# Reading a nanobody interface through its replacements

The starting design is a nanobody of 118 residues, modelled against a leucine-rich repeat domain-containing protein from Bacteroides xylanisolvens. Every structure and binding outcome here comes from computer prediction, with nothing measured in an assay.

Target sequence: MNEQEITFNKERTEIVIASNVRGAYDIPFGIHSINVRAFVNCTEMTSIHIPDSVQKIWHCAFDNCSSLTEVIIPHSVIYIGQGAFSDCIYNHRTTKTNQKYPSVNL

Starting nanobody: QVKLEESGGGLVQAGGSLRLSCAASGSTFSFRFMGWFRQAPGKEREFVADIRWKRGEPYYADSVKGRFTIYRDNYKNTVYLQMNSLKPEDTAVYYCNALSLRGNEEYWGQGTQVTVSS

Co-folded model of the target and the binder:
């Protein structure tokens, strides 16, 4: 069984890629961005907490996170990239920024 | 083993155009994304563009939207990056990247230099 592994940038302000995340994951406070495809194919992650330090969720960041039941986008997020929640089965919700969320593609 | 082979880099003056190509070869052609990252000297590698392989859906970094176009040739397992209106800040080594259909396995090319002179 492979251990969870989260790769950060050098300054630890960005999540670059996540491996083997299962169940709930809490993004550390101080992360400002969730990078392109960071949580792609995290099919066993059931929930994620996004702290209010996060400002940007880049393209396809949570692509194919097919077990996410709910994601709450904090008001601090001012940018959500195209396809950030693509191929997630769940309704992912609202930000005060009025950015349109990508639809789930099956 | 999957191999990615880039081509099309070179020297071009500002305002010019280049087209990069990346061909995938090997025993497995089951990708979720193929695309391009770039790295300028002294900077971290950054996303440029990719395409969702099965659907052909492109995604772009904001800095290249409207100037760069990514597209694929399904028959050749090849992705192209058409770069127009090039600027000196586009100067970088451009790396082809592919992501496995499942999991988070990534494949990287060796890179191709793009140099945009003022």
């Amino acid at each position: 069984m492979n251990e969870q592994e989260i790769t950060f940038n050098k300054e630890r302000t960005e999540i670059v890629i996540a491996s083997n995340v299962r169940g709930a994951y809490d993004i550390p406070f101080g992360i400002h961005s969730i990078n392109v495809r960071a949580f792609v194919n995290c099919t066993e992650m059931t929930s994620i907490h996004i702290p209010d330090s996060v400002q940007k969720i880049w393209h396809c960041a949570f692509d194919n996170c097919s077990s996410l039941t709910e994601v709450i986008i904090p008001h601090s997020v001012i940018y959500i990239g195209q396809g950030a929640f693509s191929d997630c089965i769940y309704n992912h919700r609202t930000t005060k920024t009025n950015q349109k969320y990508p639809s789930v593609n099956l | 083993q999957v191999k990615l082979e880039e081509s099309g880099g070179g020297l071009v003056q500002a305002g010019g155009s280049l087209r990069l190509s990346c061909a995938a070869s090997g025993s497995t052609f089951s990708f979720r994304f193929m695309g391009w990252f770039r790295q300028a000297p002294g900077k971290e590698r950054e996303f440029v563009a990719d395409i969702r392989w099965k659907r052909g859906e492109p995604y772009y970094a904001d800095s290249v939207k409207g100037r760069f176009t990514i597209y694929r040739d399904n028959y050749k397992n090849t992705v192209y990056l058409q770069m127009n209106s090039l600027k000196p800040e586009d100067t970088a080594v451009y790396y082809c990247n592919a992501l496995s259909l499942r999991g988070n396995e990534e494949y990287w090319g060796q890179g191709t230099q793009v140099t945009v002179s003022s």

Numbering runs sequentially along each chain, not by an antibody scheme. The binder's Arg32 in CDR1 and Arg52 and Arg55 in CDR2 face the target's acidic Asp63 and Asp87. Binder Phe33, Phe37, Asp50, Asn97, Leu99 and Glu106 surround target Arg37, while the CDR3 backbone runs past target Asn41.

Each design modifies the incumbent, the best binder so far, and is compared with it. Replacements are always in the binder.

## Design 1

Q: Asn104 in CDR3 rests against target Ile17 and Ser19, hydrogen bonding to Ser19 and the Ala18 backbone. Does asparagine 104 to arginine make a stronger binder, a weaker one, or no change?

A: No change is predicted. Arginine lies against target Ser19 and Val40 and bonds to the Arg37 backbone, apparently an even trade. The incumbent stays.

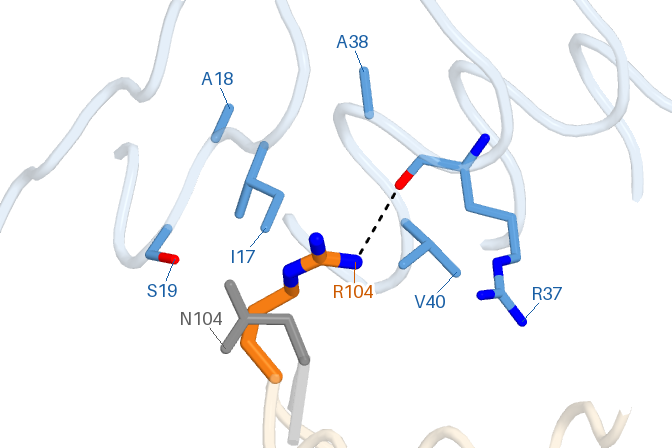
Asparagine 104 to arginine near target Ile17, Ser19, Arg37 and Val40, with the old side chain gray, the new one orange and target residues blue. Here and below, any dashes link polar atoms that lie close in one sampled model; a bond that most other predictions lack is treated as absent in the text.

## Design 2

Q: Glu57 in CDR2 hydrogen bonds to target Gln82, and Arg102 in CDR3 grazes target Asn41. Would glutamate 57 to aspartate plus arginine 102 to tyrosine leave binding unaffected?

A: No, predicted binding drops. The shorter aspartate loses the hydrogen bond, and tyrosine only brushes target Asn41 and Asn64. Either could be responsible, and neither is kept.

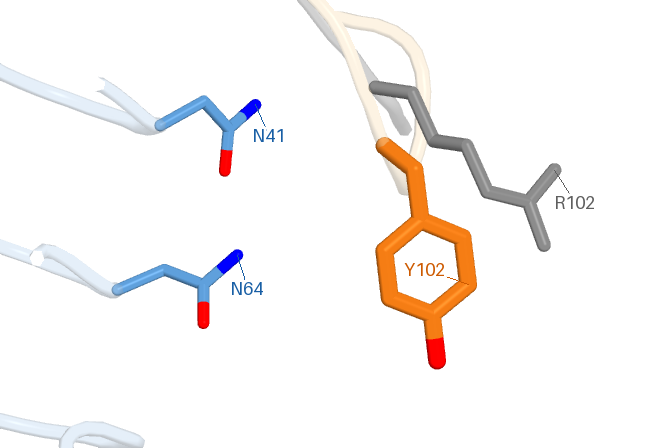
Arginine 102 to tyrosine beside target Asn41 and Asn64.

## Design 3

Q: The backbone of Leu101 bonds to target Asn41. How does binding fare with leucine 101 to valine and arginine 102 to glycine?

A: Modelled binding is impaired. Valine loses that bond, glycine makes only glancing contact, and binder Asn104 slips from target Ile17 and Ala18. The discarded pair may reshape CDR3.

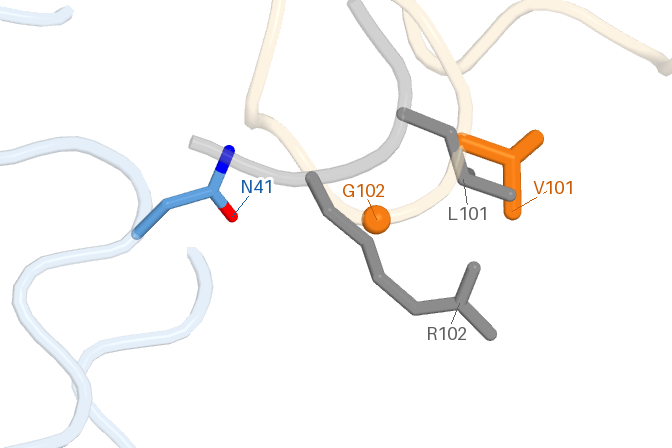
Leucine 101 to valine and arginine 102 to glycine near target Asn41.

## Design 4

Q: Arg55 forms a salt bridge with target Asp87. Should I prioritize arginine 55 to serine?

A: There is no particular reason to, as predicted binding is unchanged. Serine makes no lasting contact, suggesting this bridge is dispensable, perhaps because binder Arg32 and Arg52 also pair with Asp87. Arg55 stays.

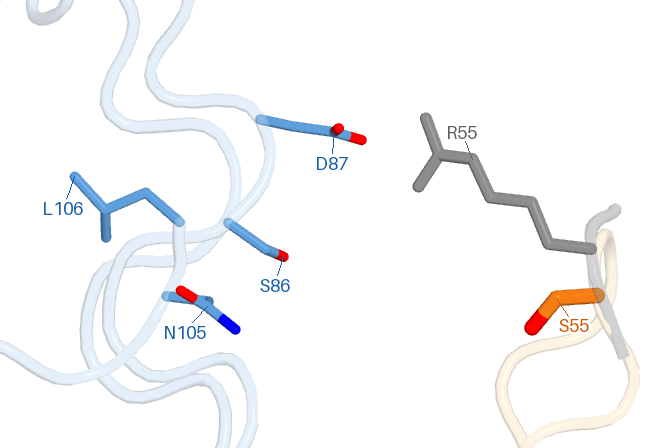
Arginine 55 to serine near target Ser86 and Asp87.

## Design 5

Q: Arg32 pairs with target Asp63 and Asp87 and leans on Asn64. If the incumbent acquires arginine 32 to tryptophan, which way does binding move?

A: Downward, by prediction, so arginine stays. Tryptophan settles against target Asn41 and Asn64, but a neutral ring probably cannot make up for the lost salt bridges.

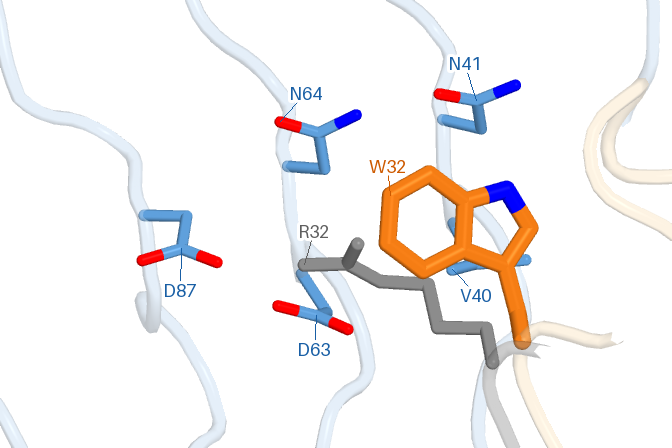
Arginine 32 to tryptophan among target Asn41, Asp63, Asn64 and Asp87.

## Design 6

Q: Gly103 bonds to target Asn41 through its backbone. Could glycine 103 to glutamine cost the binder some grip?

A: Yes, the modelled grip loosens, and glycine stays. Glutamine finds no stable contact, though binder Asn104 picks up a bond to target Asn41. Glycine may allow a backbone shape that other residues resist.

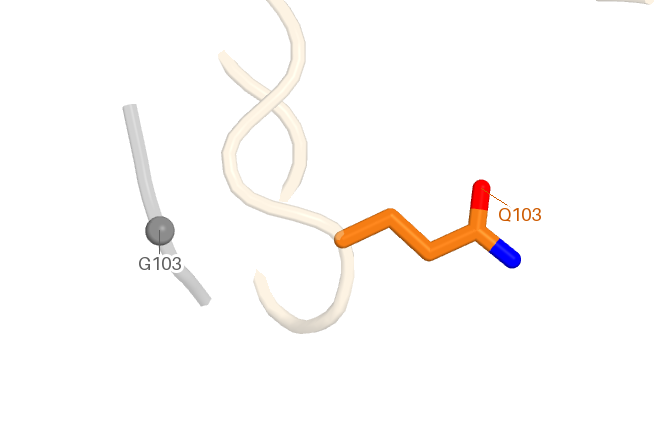
Glycine 103 to glutamine, with the old binder laid onto the new pose and no target residue close enough to draw.

## Design 7

Q: Leu99 in CDR3 nestles against target Arg37 and Val40. Is leucine 99 to isoleucine stronger, weaker or no different?

A: No different in the prediction, so leucine remains. Isoleucine touches those residues only lightly, but a new backbone bond from binder Ser100 to target Asn41 may compensate.

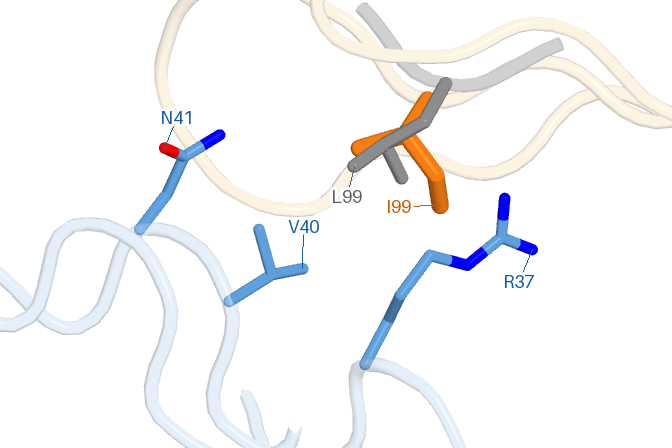
Leucine 99 to isoleucine beside target Arg37, Val40 and Asn41.

## Design 8

Q: Pro58 in CDR2 just brushes target Gln82. Is it true that proline 58 to arginine leaves binding unaffected?

A: No, predicted binding rises, and this becomes the incumbent. Arginine has no consistent target contact, so contacts do not explain the gain. Removing proline might let the backbone settle differently.

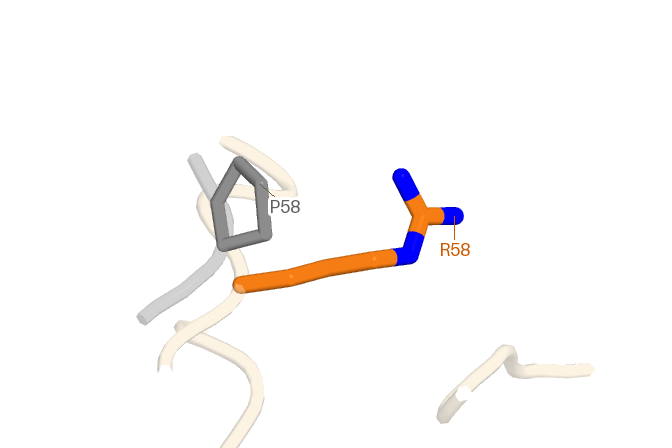
Proline 58 to arginine, with no target residue close enough to draw.

## Design 9

Q: Leu99 still sits against target Arg37 and Val40. What is the outcome of leucine 99 to aspartate?

A: Predicted binding is severely impaired, and the design is dropped. No reliable pose emerges. Despite the target arginine nearby, this spot probably wants a hydrophobic side chain, since burying a charge is costly.

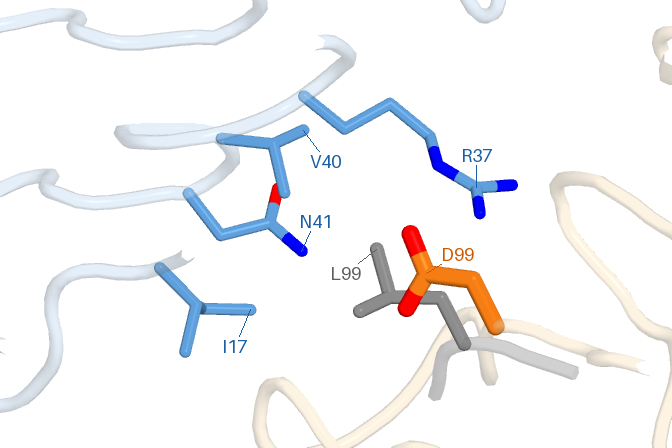
Leucine 99 to aspartate near target Ile17, Arg37, Val40 and Asn41.

## Design 10

Q: Tyr59 in CDR2 lies against target His59, Cys60 and Gln82. Is tyrosine 59 to histidine worth prioritizing?

A: No, predicted binding falls sharply. The new histidine keeps target His59 and Gln82 but loses Cys60, and binder Glu106 loses its bridge to target Arg37. The smaller, more polar ring may seat the whole binder less well. Tyrosine stays.

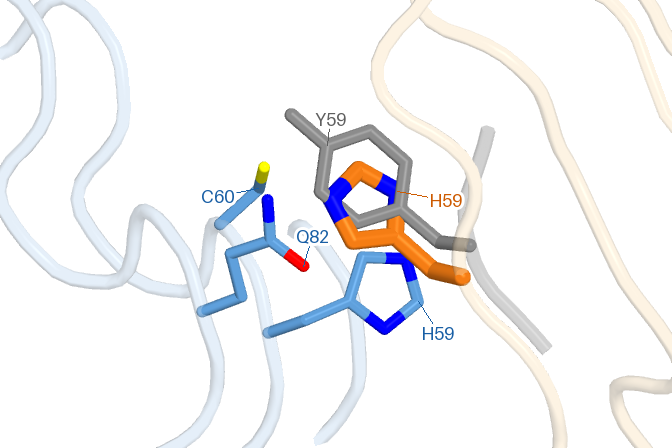
Tyrosine 59 to histidine beside target His59, Cys60 and Gln82.

## Design 11

Q: Arg32 bridges to target Asp63 and Asp87, while Arg52 pairs with Asp63 and bonds to Ser86. Where would arginine 32 to tyrosine plus arginine 52 to lysine take binding?

A: Most likely downward, the prediction says, so neither is kept. Lysine pairs with target Asp63 and Asp87, while tyrosine bonds to Asp63 and meets Val40 and Asn41. Lost charge at 32 would fit design 5, but lysine may share the blame.

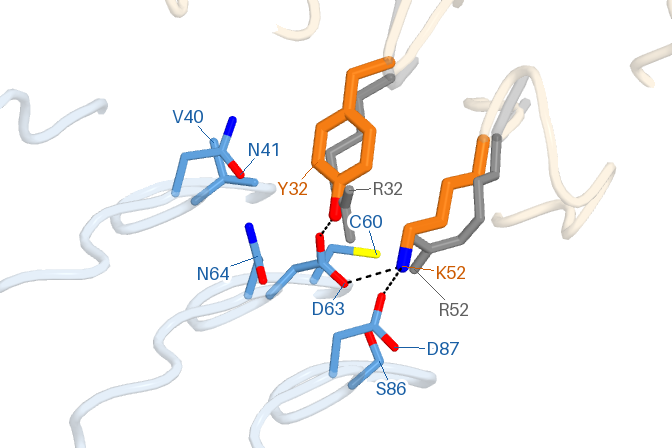
Arginine 32 to tyrosine and arginine 52 to lysine around target Asp63, Ser86 and Asp87.

## Design 12

Q: Arg102 skims target Asn41, and Gly103 bonds to it. Could arginine 102 to glutamate with glycine 103 to valine loosen the grip?

A: Yes, the computed grip loosens, and the incumbent stands. Glutamate makes no lasting contact, and the backbone bonds to target Asn41 from binder positions 101 and 103 disappear. That suggests a distorted loop, though the replacements cannot be separated.

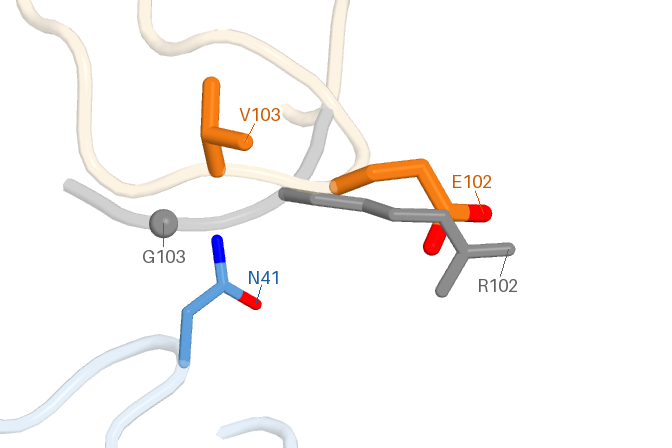
Arginine 102 to glutamate and glycine 103 to valine near target Asn41.

## Design 13

Q: Arg55 still pairs with target Asp87. Which bin takes arginine 55 to glycine: stronger, weaker or no change?

A: Weaker, as predicted, so arginine remains. The bridge goes, as does the bond from binder Arg52 to target Ser86. Serine gave up the same bridge harmlessly in an earlier incumbent, so glycine's flexibility is the likelier cause.

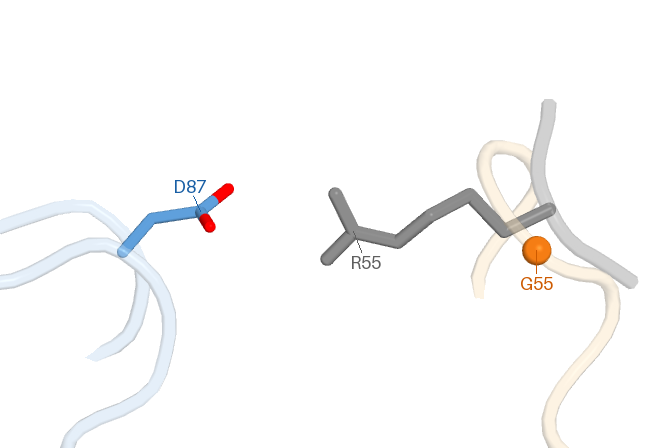
Arginine 55 to glycine near target Asp87.

## Design 14

Q: Arg32 engages target Asp63 and Asp87, and Gly103 bonds to target Asn41. Would binding be unaffected by arginine 32 to lysine with glycine 103 to alanine?

A: No, predicted binding drops steeply, and both are discarded. With no trustworthy pose, the cause is uncertain. Lysine keeps the charge but lacks arginine's broad hydrogen-bonding tip, and alanine may strain the loop.

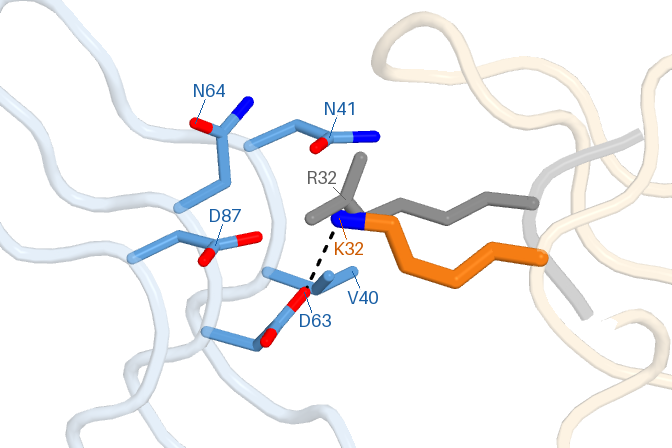
Arginine 32 to lysine near target Asp63, Asn64 and Asp87.

## Design 15

Q: Met34 in CDR1 has no regular target contact, while Asn104 meets target Ala18 and Ser19. How would you characterise methionine 34 to valine with asparagine 104 to arginine?

A: Predicted binding improves, and both enter the incumbent. Valine grazes target Arg37, while arginine stretches across Ile17, Ser19 and Val40 and bonds to the Arg37 backbone. Arginine alone was neutral in design 1, so the gain may depend on valine or on the combination, including binder Arg58.

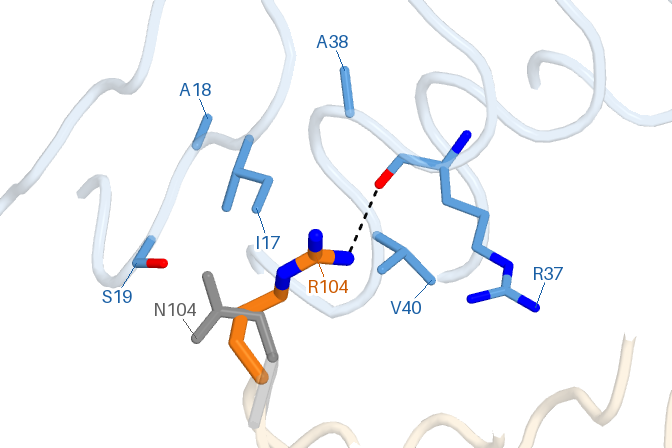
Asparagine 104 to arginine near target Ile17, Ser19, Arg37 and Val40.

## Design 16

Q: Arg32 retains its bridges to target Asp63 and Asp87, and Gly103 its bond to target Asn41. Should arginine 32 to glutamine with glycine 103 to histidine be a priority?

A: No, modelled binding falls a long way, and the incumbent stays. Glutamine bonds to target Asn41 instead of the aspartates, and histidine finds no steady partner. Lost charge and a disturbed CDR3 could both contribute.

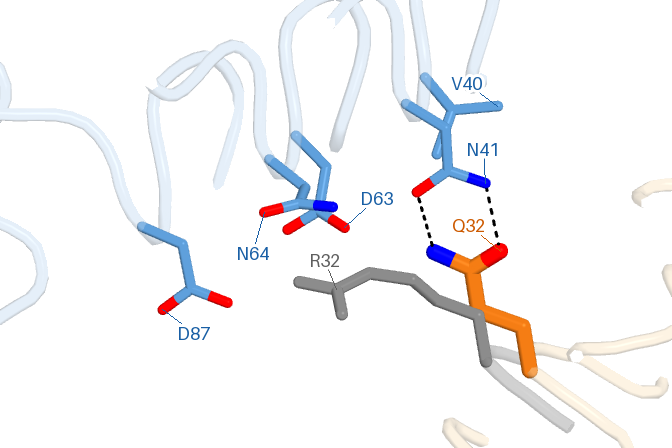
Arginine 32 to glutamine among target Asn41, Asp63 and Asp87.

## Design 17

Q: Arg102 brushes target Asn41, and Arg104 spans target Ile17, Ser19 and Val40. Suppose the incumbent gains arginine 102 to histidine and arginine 104 to glycine: which way does binding go?

A: Downward in the prediction, so neither is carried forward. Histidine still brushes target Asn41, while glycine gives up the contacts at 104. That loss is a plausible cause, though it is not isolated.

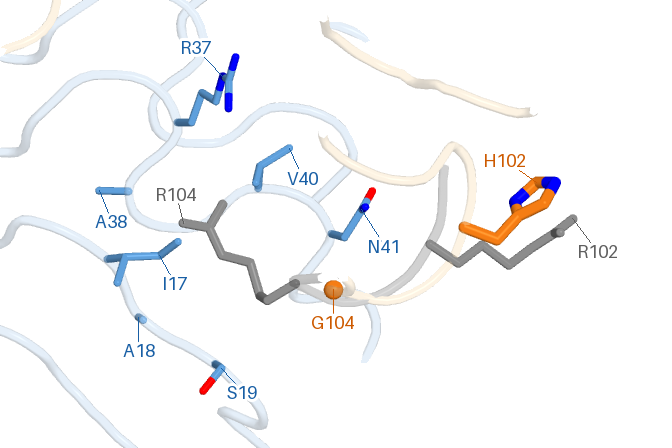
Arginine 102 to histidine and arginine 104 to glycine near target Ile17, Ser19, Val40 and Asn41.

## Design 18

Q: Phe33 in CDR1 presses against target Arg37, Cys60 and Asp63. Might phenylalanine 33 to aspartate cost some grip?

A: Yes, the predicted grip loosens drastically, and phenylalanine stays. No dependable pose is found. Aspartate probably leaves a gap and puts negative charge beside target Asp63.

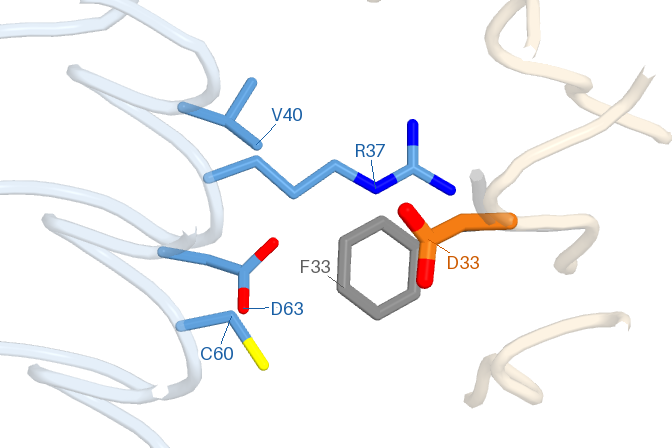
Phenylalanine 33 to aspartate, laid onto the earlier design's pose, near target Arg37, Cys60 and Asp63.

## Design 19

Q: Arg58 makes only glancing contact with target Gln82. Is arginine 58 to lysine stronger, weaker or unchanged?

A: Unchanged by prediction, so arginine stays. Lysine touches Gln82 just as lightly, suggesting that the earlier gain reflects losing proline or adding positive charge, rather than arginine specifically.

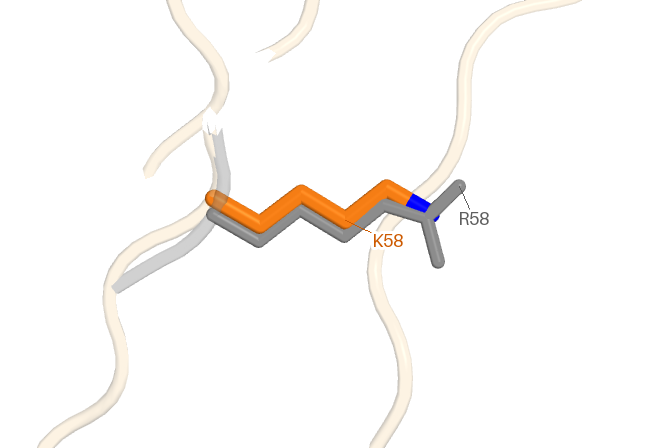
Arginine 58 to lysine, with no target residue close enough to draw.

## What this target wants

The best binder is design 15, carrying methionine 34 to valine, proline 58 to arginine and asparagine 104 to arginine. It is predicted to bind far better than the start, with a confidently modelled interface.

Final nanobody: QVKLEESGGGLVQAGGSLRLSCAASGSTFSFRFVGWFRQAPGKEREFVADIRWKRGERYYADSVKGRFTIYRDNYKNTVYLQMNSLKPEDTAVYYCNALSLRGREEYWGQGTQVTVSS

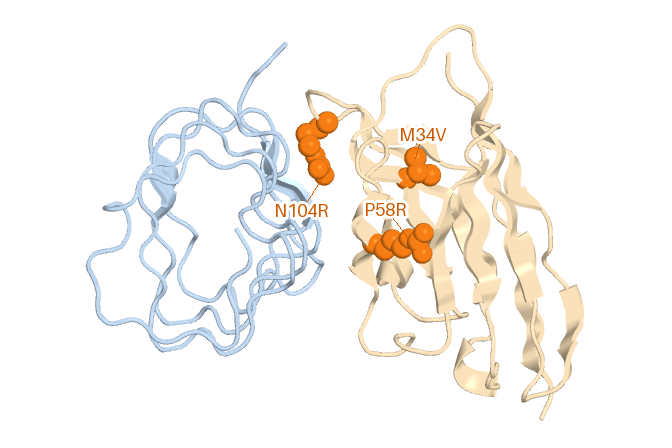
The final complex, with the target pale blue, the binder pale orange and side chains that differ from the start as orange spheres.

The predictions favor arginine at binder position 32, facing target Asp63 and Asp87 alongside binder Arg52. They favor phenylalanine at 33 and tyrosine at 59 around target Cys60, and leucine or isoleucine at 99 by target Arg37 and Val40. Binder Asp50, Asn97 and Glu106 also hold target Arg37, though their importance is untested.

In CDR3, they favor glycine at 103 and a backbone that bonds to target Asn41. Arginine at 104 does best alongside valine at 34. Position 58 prefers arginine or lysine to proline, and 55 tolerates serine.

The predictions argue against aspartate at 33 or 99, histidine at 59 and glycine at 55. Every design that replaces the binder's Arg32, Arg102 or Gly103 also fares worse, although Arg102 is never replaced alone.